We started from a nanobody of 126 residues, modelled against the BRCT domain of DNA ligase from Buchnera aphidicola subsp. Baizongia pistaciae. Structures and changes in binding were all computed, and none was measured at the bench.

The target: DNNNTLFRKKIVFSGSFSNFSRSKIIELSKKLGIIVVSSVSKSVDYIIIGKKPGRKLIKAKKFSIPGIYEKEFLNIINVYL

The starting nanobody: EVQLVESGGGLVQPGGSLRLSCAASGRIPFILLMAWYRQAPGKGRELVAGIQGSGNPKYADSVKGRFTISRDNAKNTLYLQMNSLRPEDTAVYYCAALVLVPPESPGDWRFFHKYWGQGTLVTVSS

Numbering ran sequentially along each chain, without an antibody scheme. The binder's CDR3 lay along a target strand, where the backbones of its R110 and F112 hydrogen-bonded to target G67. Its aromatic W109, F111 and F112 covered the surrounding surface, while its L98 and K114 met the target helix carrying E72. From CDR1 and CDR2, binder L32 and Q52 reached the target loop around T5, and binder K58 rested on target Y80.

## Design 1

Swapping F30->Y and L98->T in the binder was predicted to be damaging. F30 had only grazed target Y46, whereas L98 had rested against target E72 and I76. The variant could not be placed reliably. Lost leucine packing was a plausible cause, though the swaps were not separated.

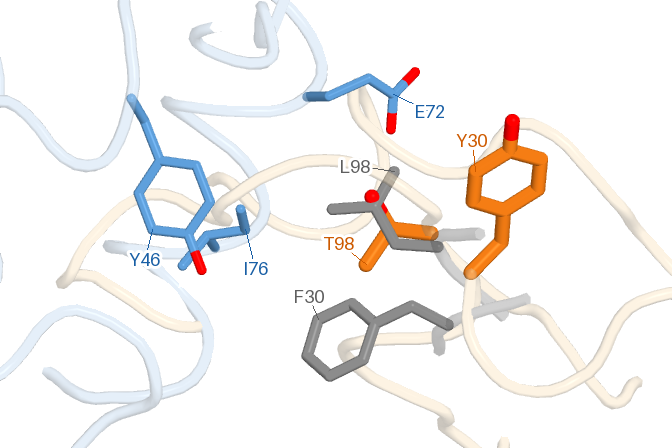
F30->Y and L98->T overlaid on the earlier pose, with old side chains gray, new ones orange, and target Y46, E72 and I76 blue. Only one of the repeated predictions is pictured each time, with dashes for its possible hydrogen bonds; the text follows the consensus of the predictions, so the two can differ.

## Design 2

Q52->T was predicted to be tolerated, and the start remained the incumbent, our best design so far. The glutamine had touched target N4, T5 and Y80 and hydrogen-bonded to T5. Those bonds may have been dispensable, but an uncertain pose left the threonine's role unknown.

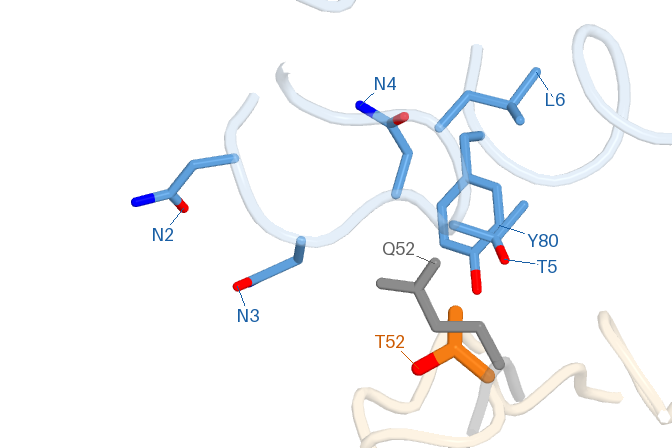
Q52->T beside target N4, T5 and Y80.

## Design 3

With L98->S alone, the modelled interaction got weaker. No dependable pose emerged, but a small polar serine would probably cover target I76 and the aliphatic part of E72 less well than leucine had.

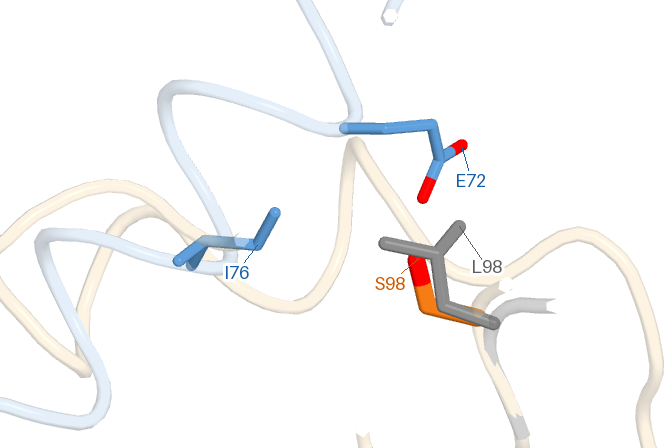
L98->S overlaid on the earlier pose, near target E72 and I76.

## Design 4

L98->G was expected to reduce affinity. It removed the side chain that had met target E72 and I76, and the new placement was unresolved. Together with threonine and serine, glycine suggested that this helix face needed nonpolar bulk opposite it.

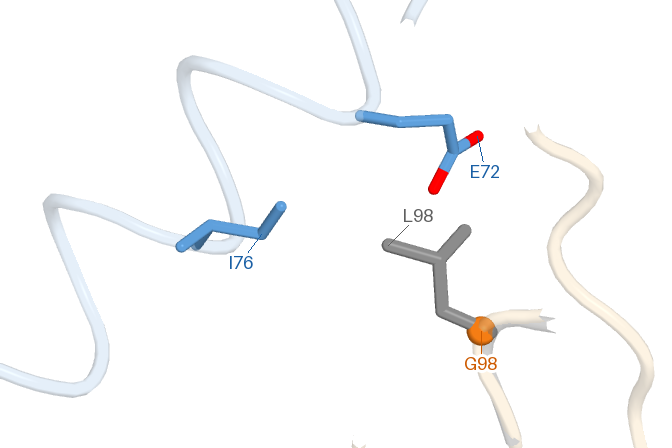
L98->G laid onto the earlier pose beside target E72 and I76.

## Design 5

The pair L32->W and S54->D weakened the modelled interaction. Binder L32 had sat against target T5 and I76, while S54 had merely brushed target D1 and N2. Tryptophan might have crowded its site, or aspartate might have been repelled by D1; without a trustworthy pose, we could not tell.

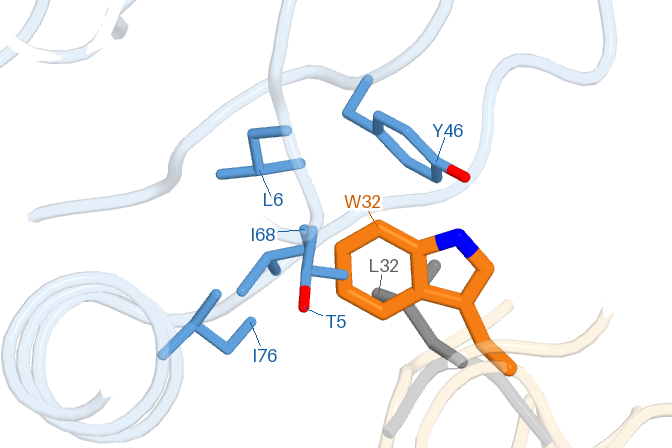
L32->W among target T5, L6, Y46, I68 and I76.

## Design 6

Combining L32->D with F111->S was predicted to be damaging. The leucine had contacted target T5 and I76, and the phenylalanine target I49, G67 and Y69. The new geometry was uncertain, but both swaps put polar groups where nonpolar ones had fitted, and either could have been costly.

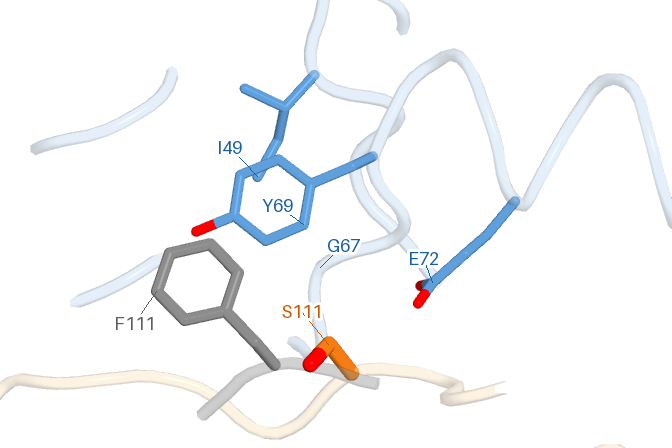
F111->S with target I49, G67, Y69 and E72.

## Design 7

D108->S left the modelled interaction about the same and was not kept. The aspartate had skimmed target K61, and the serine found no lasting partner. Nearby, binder W109 gained contact with target G67 as binder R110 lost target P66. Any attraction to K61 apparently mattered little.

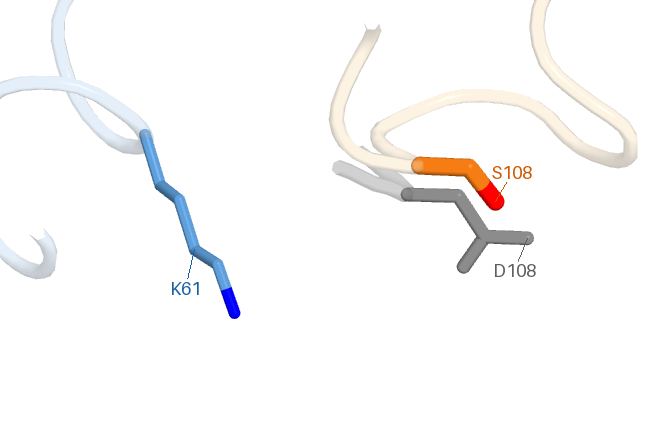
D108->S near target K61.

## Design 8

Together, F111->Q and F112->L were expected to reduce affinity. F111 had lain against target I49, G67 and Y69, and F112 against target Y46, P66 and I68. No convincing pose was found. The strand region probably suited broad, flat rings, although neither swap could be singled out.

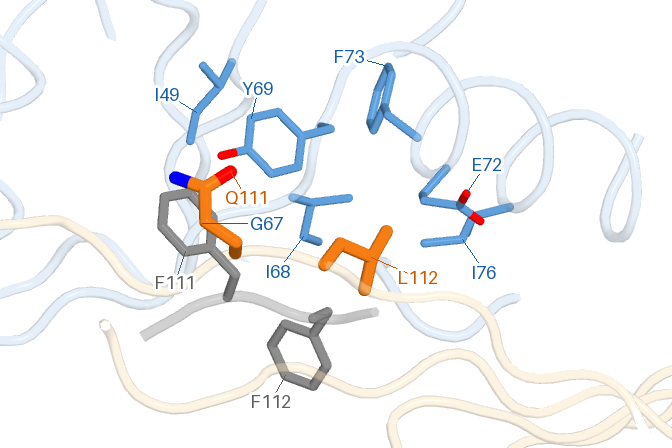
F111->Q and F112->L overlaid on the earlier pose, around target I49, G67, I68 and Y69.

## Design 9

S54->N was predicted to be tolerated, leaving the incumbent in place. The serine's faint touch on target D1 and N2 gave way to no stable contact, while binder L33 picked up target V79. Position 54 appeared peripheral.

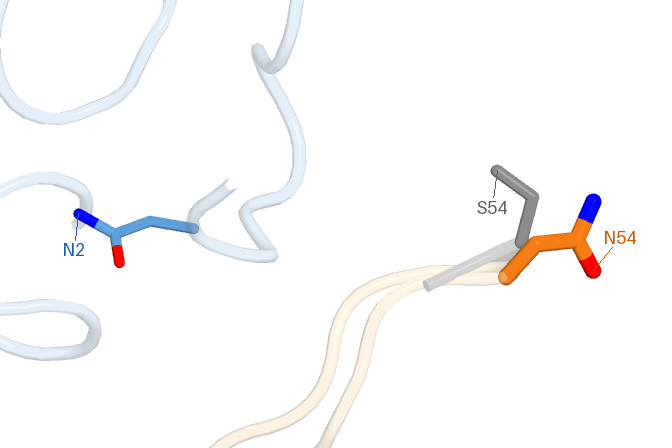
S54->N beside target N2.

## Design 10

When S54->N came with F111->W, the modelled interaction got weaker. Because S54->N alone had been neutral, suspicion fell on the tryptophan. The pose was unreliable, but the surface at target I49, G67 and Y69 may have fitted phenylalanine better than a larger ring system.

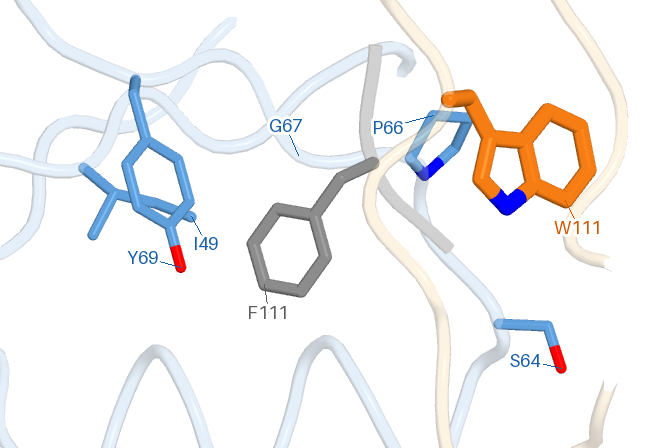
F111->W near target I49, P66, G67 and Y69.

## Design 11

K114->M was expected to enhance affinity greatly, and this design became the incumbent. The lysine had leaned on target E72. The methionine lay against target N75, with a backbone hydrogen bond linking position 114 to E72. Further along, binder W109 gained contact with target G67 and a hydrogen bond to the backbone of target I65, while binder R110 left target P66.

Lysine beside glutamate might have looked ideal, but no salt bridge had been modelled. An uncharged, flexible side chain perhaps let CDR3 settle better against both helix and strand.

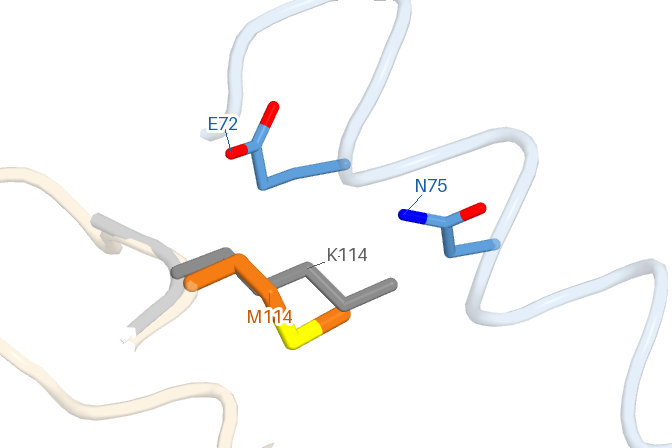
K114->M beside target E72 and N75.

## Design 12

Adding F30->M and K58->R was predicted to be advantageous, and both joined the incumbent. Position 30 only grazed target Y46 before and after. In the previous incumbent, K58 had met target N78 and V79 and hydrogen-bonded to the backbone of target L81, yet the arginine held no consistent contact. The contacts did not explain this gain.

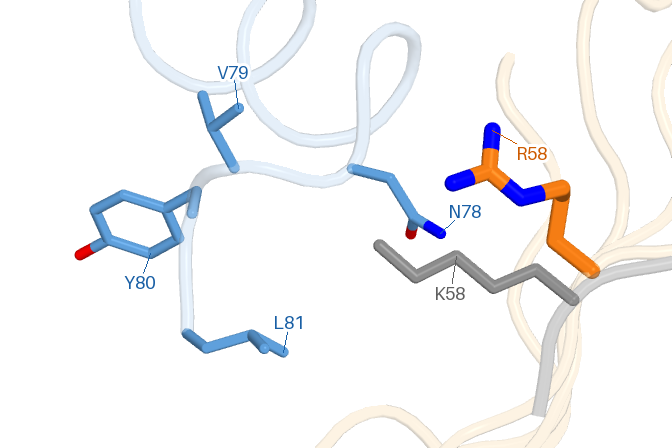
K58->R near target N78, V79, Y80 and L81.

## Design 13

With G55->V, the modelled interaction got stronger, and the swap was carried forward. The glycine had lacked a regular partner, and the valine just reached target T5. Binder L32 gained target L6, while binder Q52 lost a hydrogen bond to T5 and binder F112 lost target P66. Valine restricts a backbone more than glycine does, so the benefit may have come from shaping CDR2.

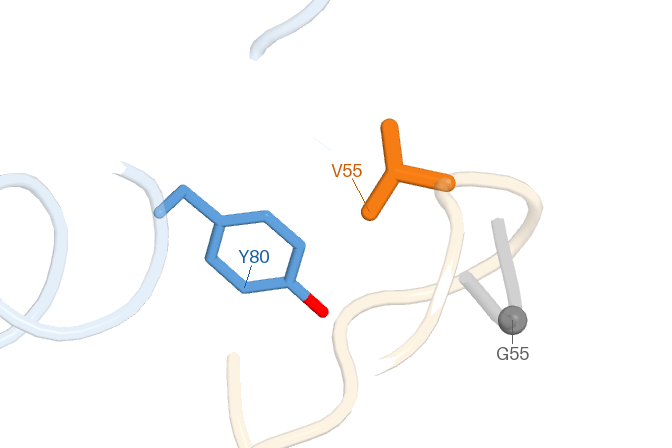
G55->V with target Y80, the old binder laid onto the new pose.

## Design 14

G53->A with N56->G was predicted to be severely damaging. G53 had lightly touched target N3, N4 and T5, and alanine grazed only T5. Position 56 lost its slight contact with target Y80. In CDR1, binder L32 and L33 lost target L6 and I76 respectively. Removing one glycine and adding another may have reshaped CDR2 and disturbed its neighbor.

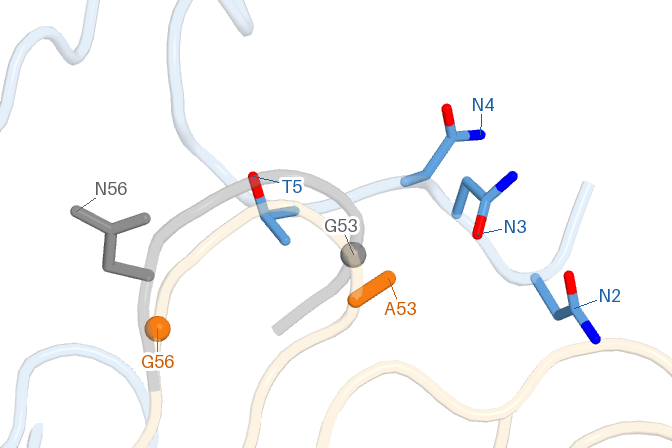
G53->A and N56->G beside target N2, N3, N4 and T5.

## Design 15

After R58->L and W109->L, the modelled interaction got much weaker. R58 had by now rested on target V79, whereas its replacement scarcely reached target I76. L109 still met the target helix at L57, A60 and K61, but lacked tryptophan's contacts with target I49 and G67 and its hydrogen bond to I65.

The binder shifted, gaining contacts at target N4 and S64 but losing others at L6 and V79. Leucine was probably too small to bridge helix and strand as tryptophan had, though the swap at 58 could have contributed.

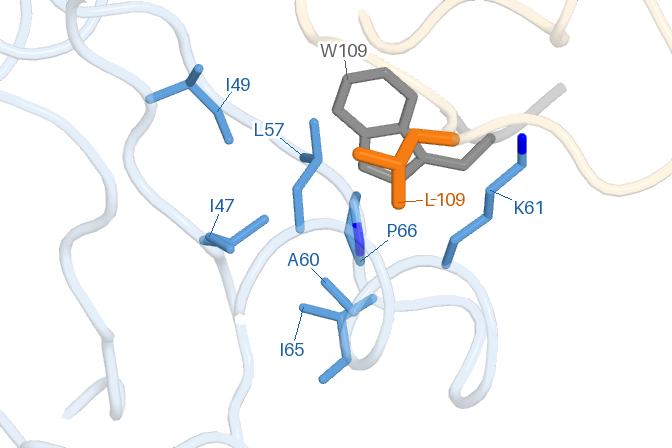
W109->L among target I49, L57, A60, K61 and I65.

## Design 16

Q52->L and P103->A were expected to enhance affinity, and the pair entered the incumbent. Position 52 kept its contact and backbone hydrogen bond with target Y80, and exchanged target T5 for the target's L6 and L32. Position 103 had no persistent contact in either form. Leucine meeting nonpolar neighbors was the likelier explanation, although it was not tested alone. The gain came despite binder R58 approaching another positive charge, target K31.

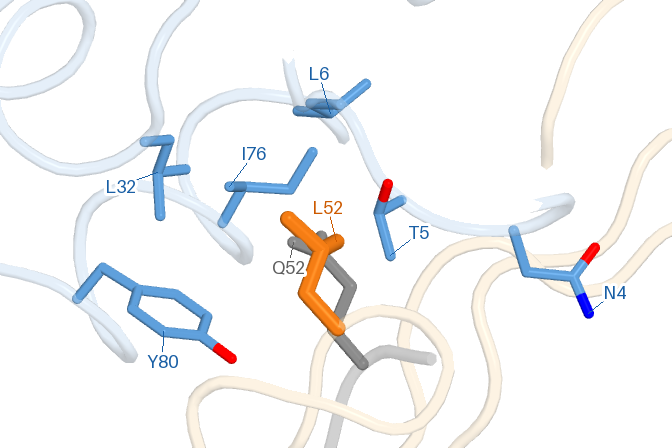
Q52->L among target T5, L6, L32 and Y80.

## Design 17

The binder swaps L32->V and L33->Y were predicted to be damaging. Valine kept target L6, formed a backbone hydrogen bond with it, and added target N4 and T5. Tyrosine retained target I76 but gave up N75 and V79, and binder L52 lost its hold on target Y80. New contacts along the target's N-terminal loop apparently did not repay those lost on the helix.

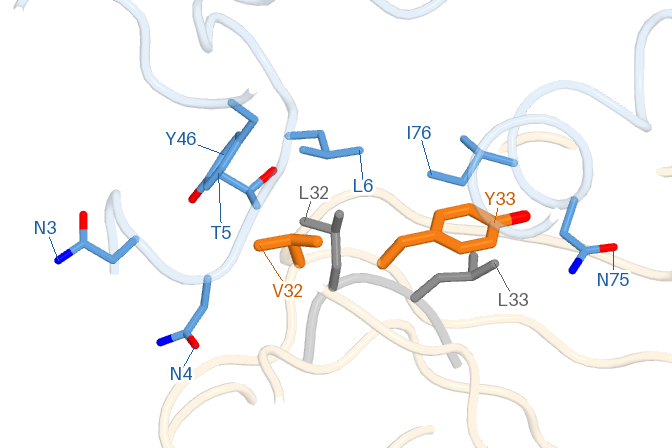
L32->V and L33->Y near target N4, T5, L6, N75 and I76.

## Design 18

R110->N with F112->W was expected to reduce affinity sharply. Both positions kept their backbone hydrogen bonds to target G67, the tryptophan still met target Y46 and I68, and the asparagine added target P66. These local contacts did not explain the drop. Farther away, binder L52 lost target L32 and its hydrogen bond to target Y80, hinting that the change had spread across the interface.

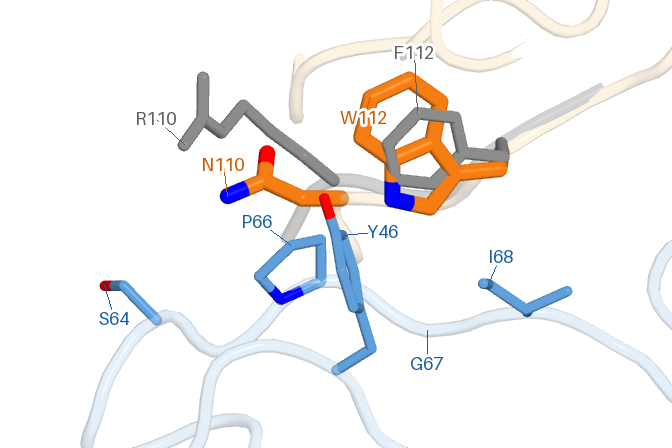
R110->N and F112->W around target Y46, P66, G67 and I68.

## The overall best and what the target favored

Design 16 was the best overall, with a modelled interaction far stronger than the start's and a confidently predicted interface. It carried F30->M, Q52->L, G55->V, K58->R, P103->A and K114->M.

Its sequence: EVQLVESGGGLVQPGGSLRLSCAASGRIPMILLMAWYRQAPGKGRELVAGILGSVNPRYADSVKGRFTISRDNAKNTLYLQMNSLRPEDTAVYYCAALVLVPAESPGDWRFFHMYWGQGTLVTVSS

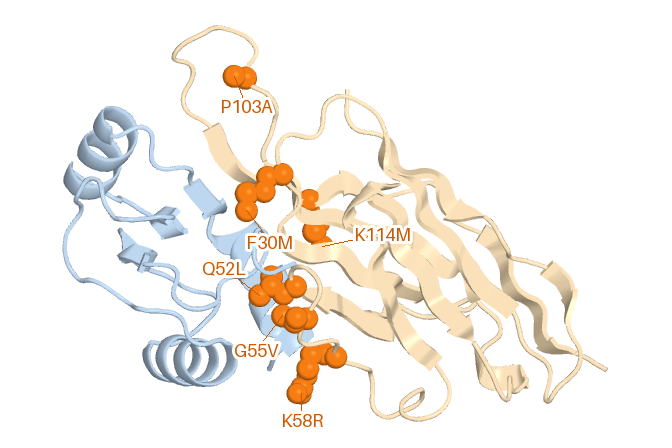
The whole final complex, with the target pale blue, the binder pale orange, and side chains that differ from the start as orange spheres.

So what did this target want? The predictions favored a CDR3 that paired its backbone with target G67 through positions 110 and 112 and surrounded that pairing with aromatic rings. Binder W109 spanned the target's I49, L57 and K61, F111 covered target Y69, and F112 met target Y46 and I68.

Along the target helix from E72 to Y80, they favored nonpolar side chains: leucines at binder 33 and 98, methionine at 114, and probably leucine at 52, which also reached the target's L6 and L32. The clearest evidence, from single swaps, supported L98, M114 and V55, the last perhaps acting through loop shape. Binder positions 54 and 108 accepted modest polar changes.

The predictions argued against small or polar residues at 98, a return to lysine at 114, and tryptophan at 111. With less certainty, because those swaps came in pairs, they also discouraged replacing the binder's leucines at 32 and 33, changing G53 and N56, or otherwise altering the stretch from W109 to F112.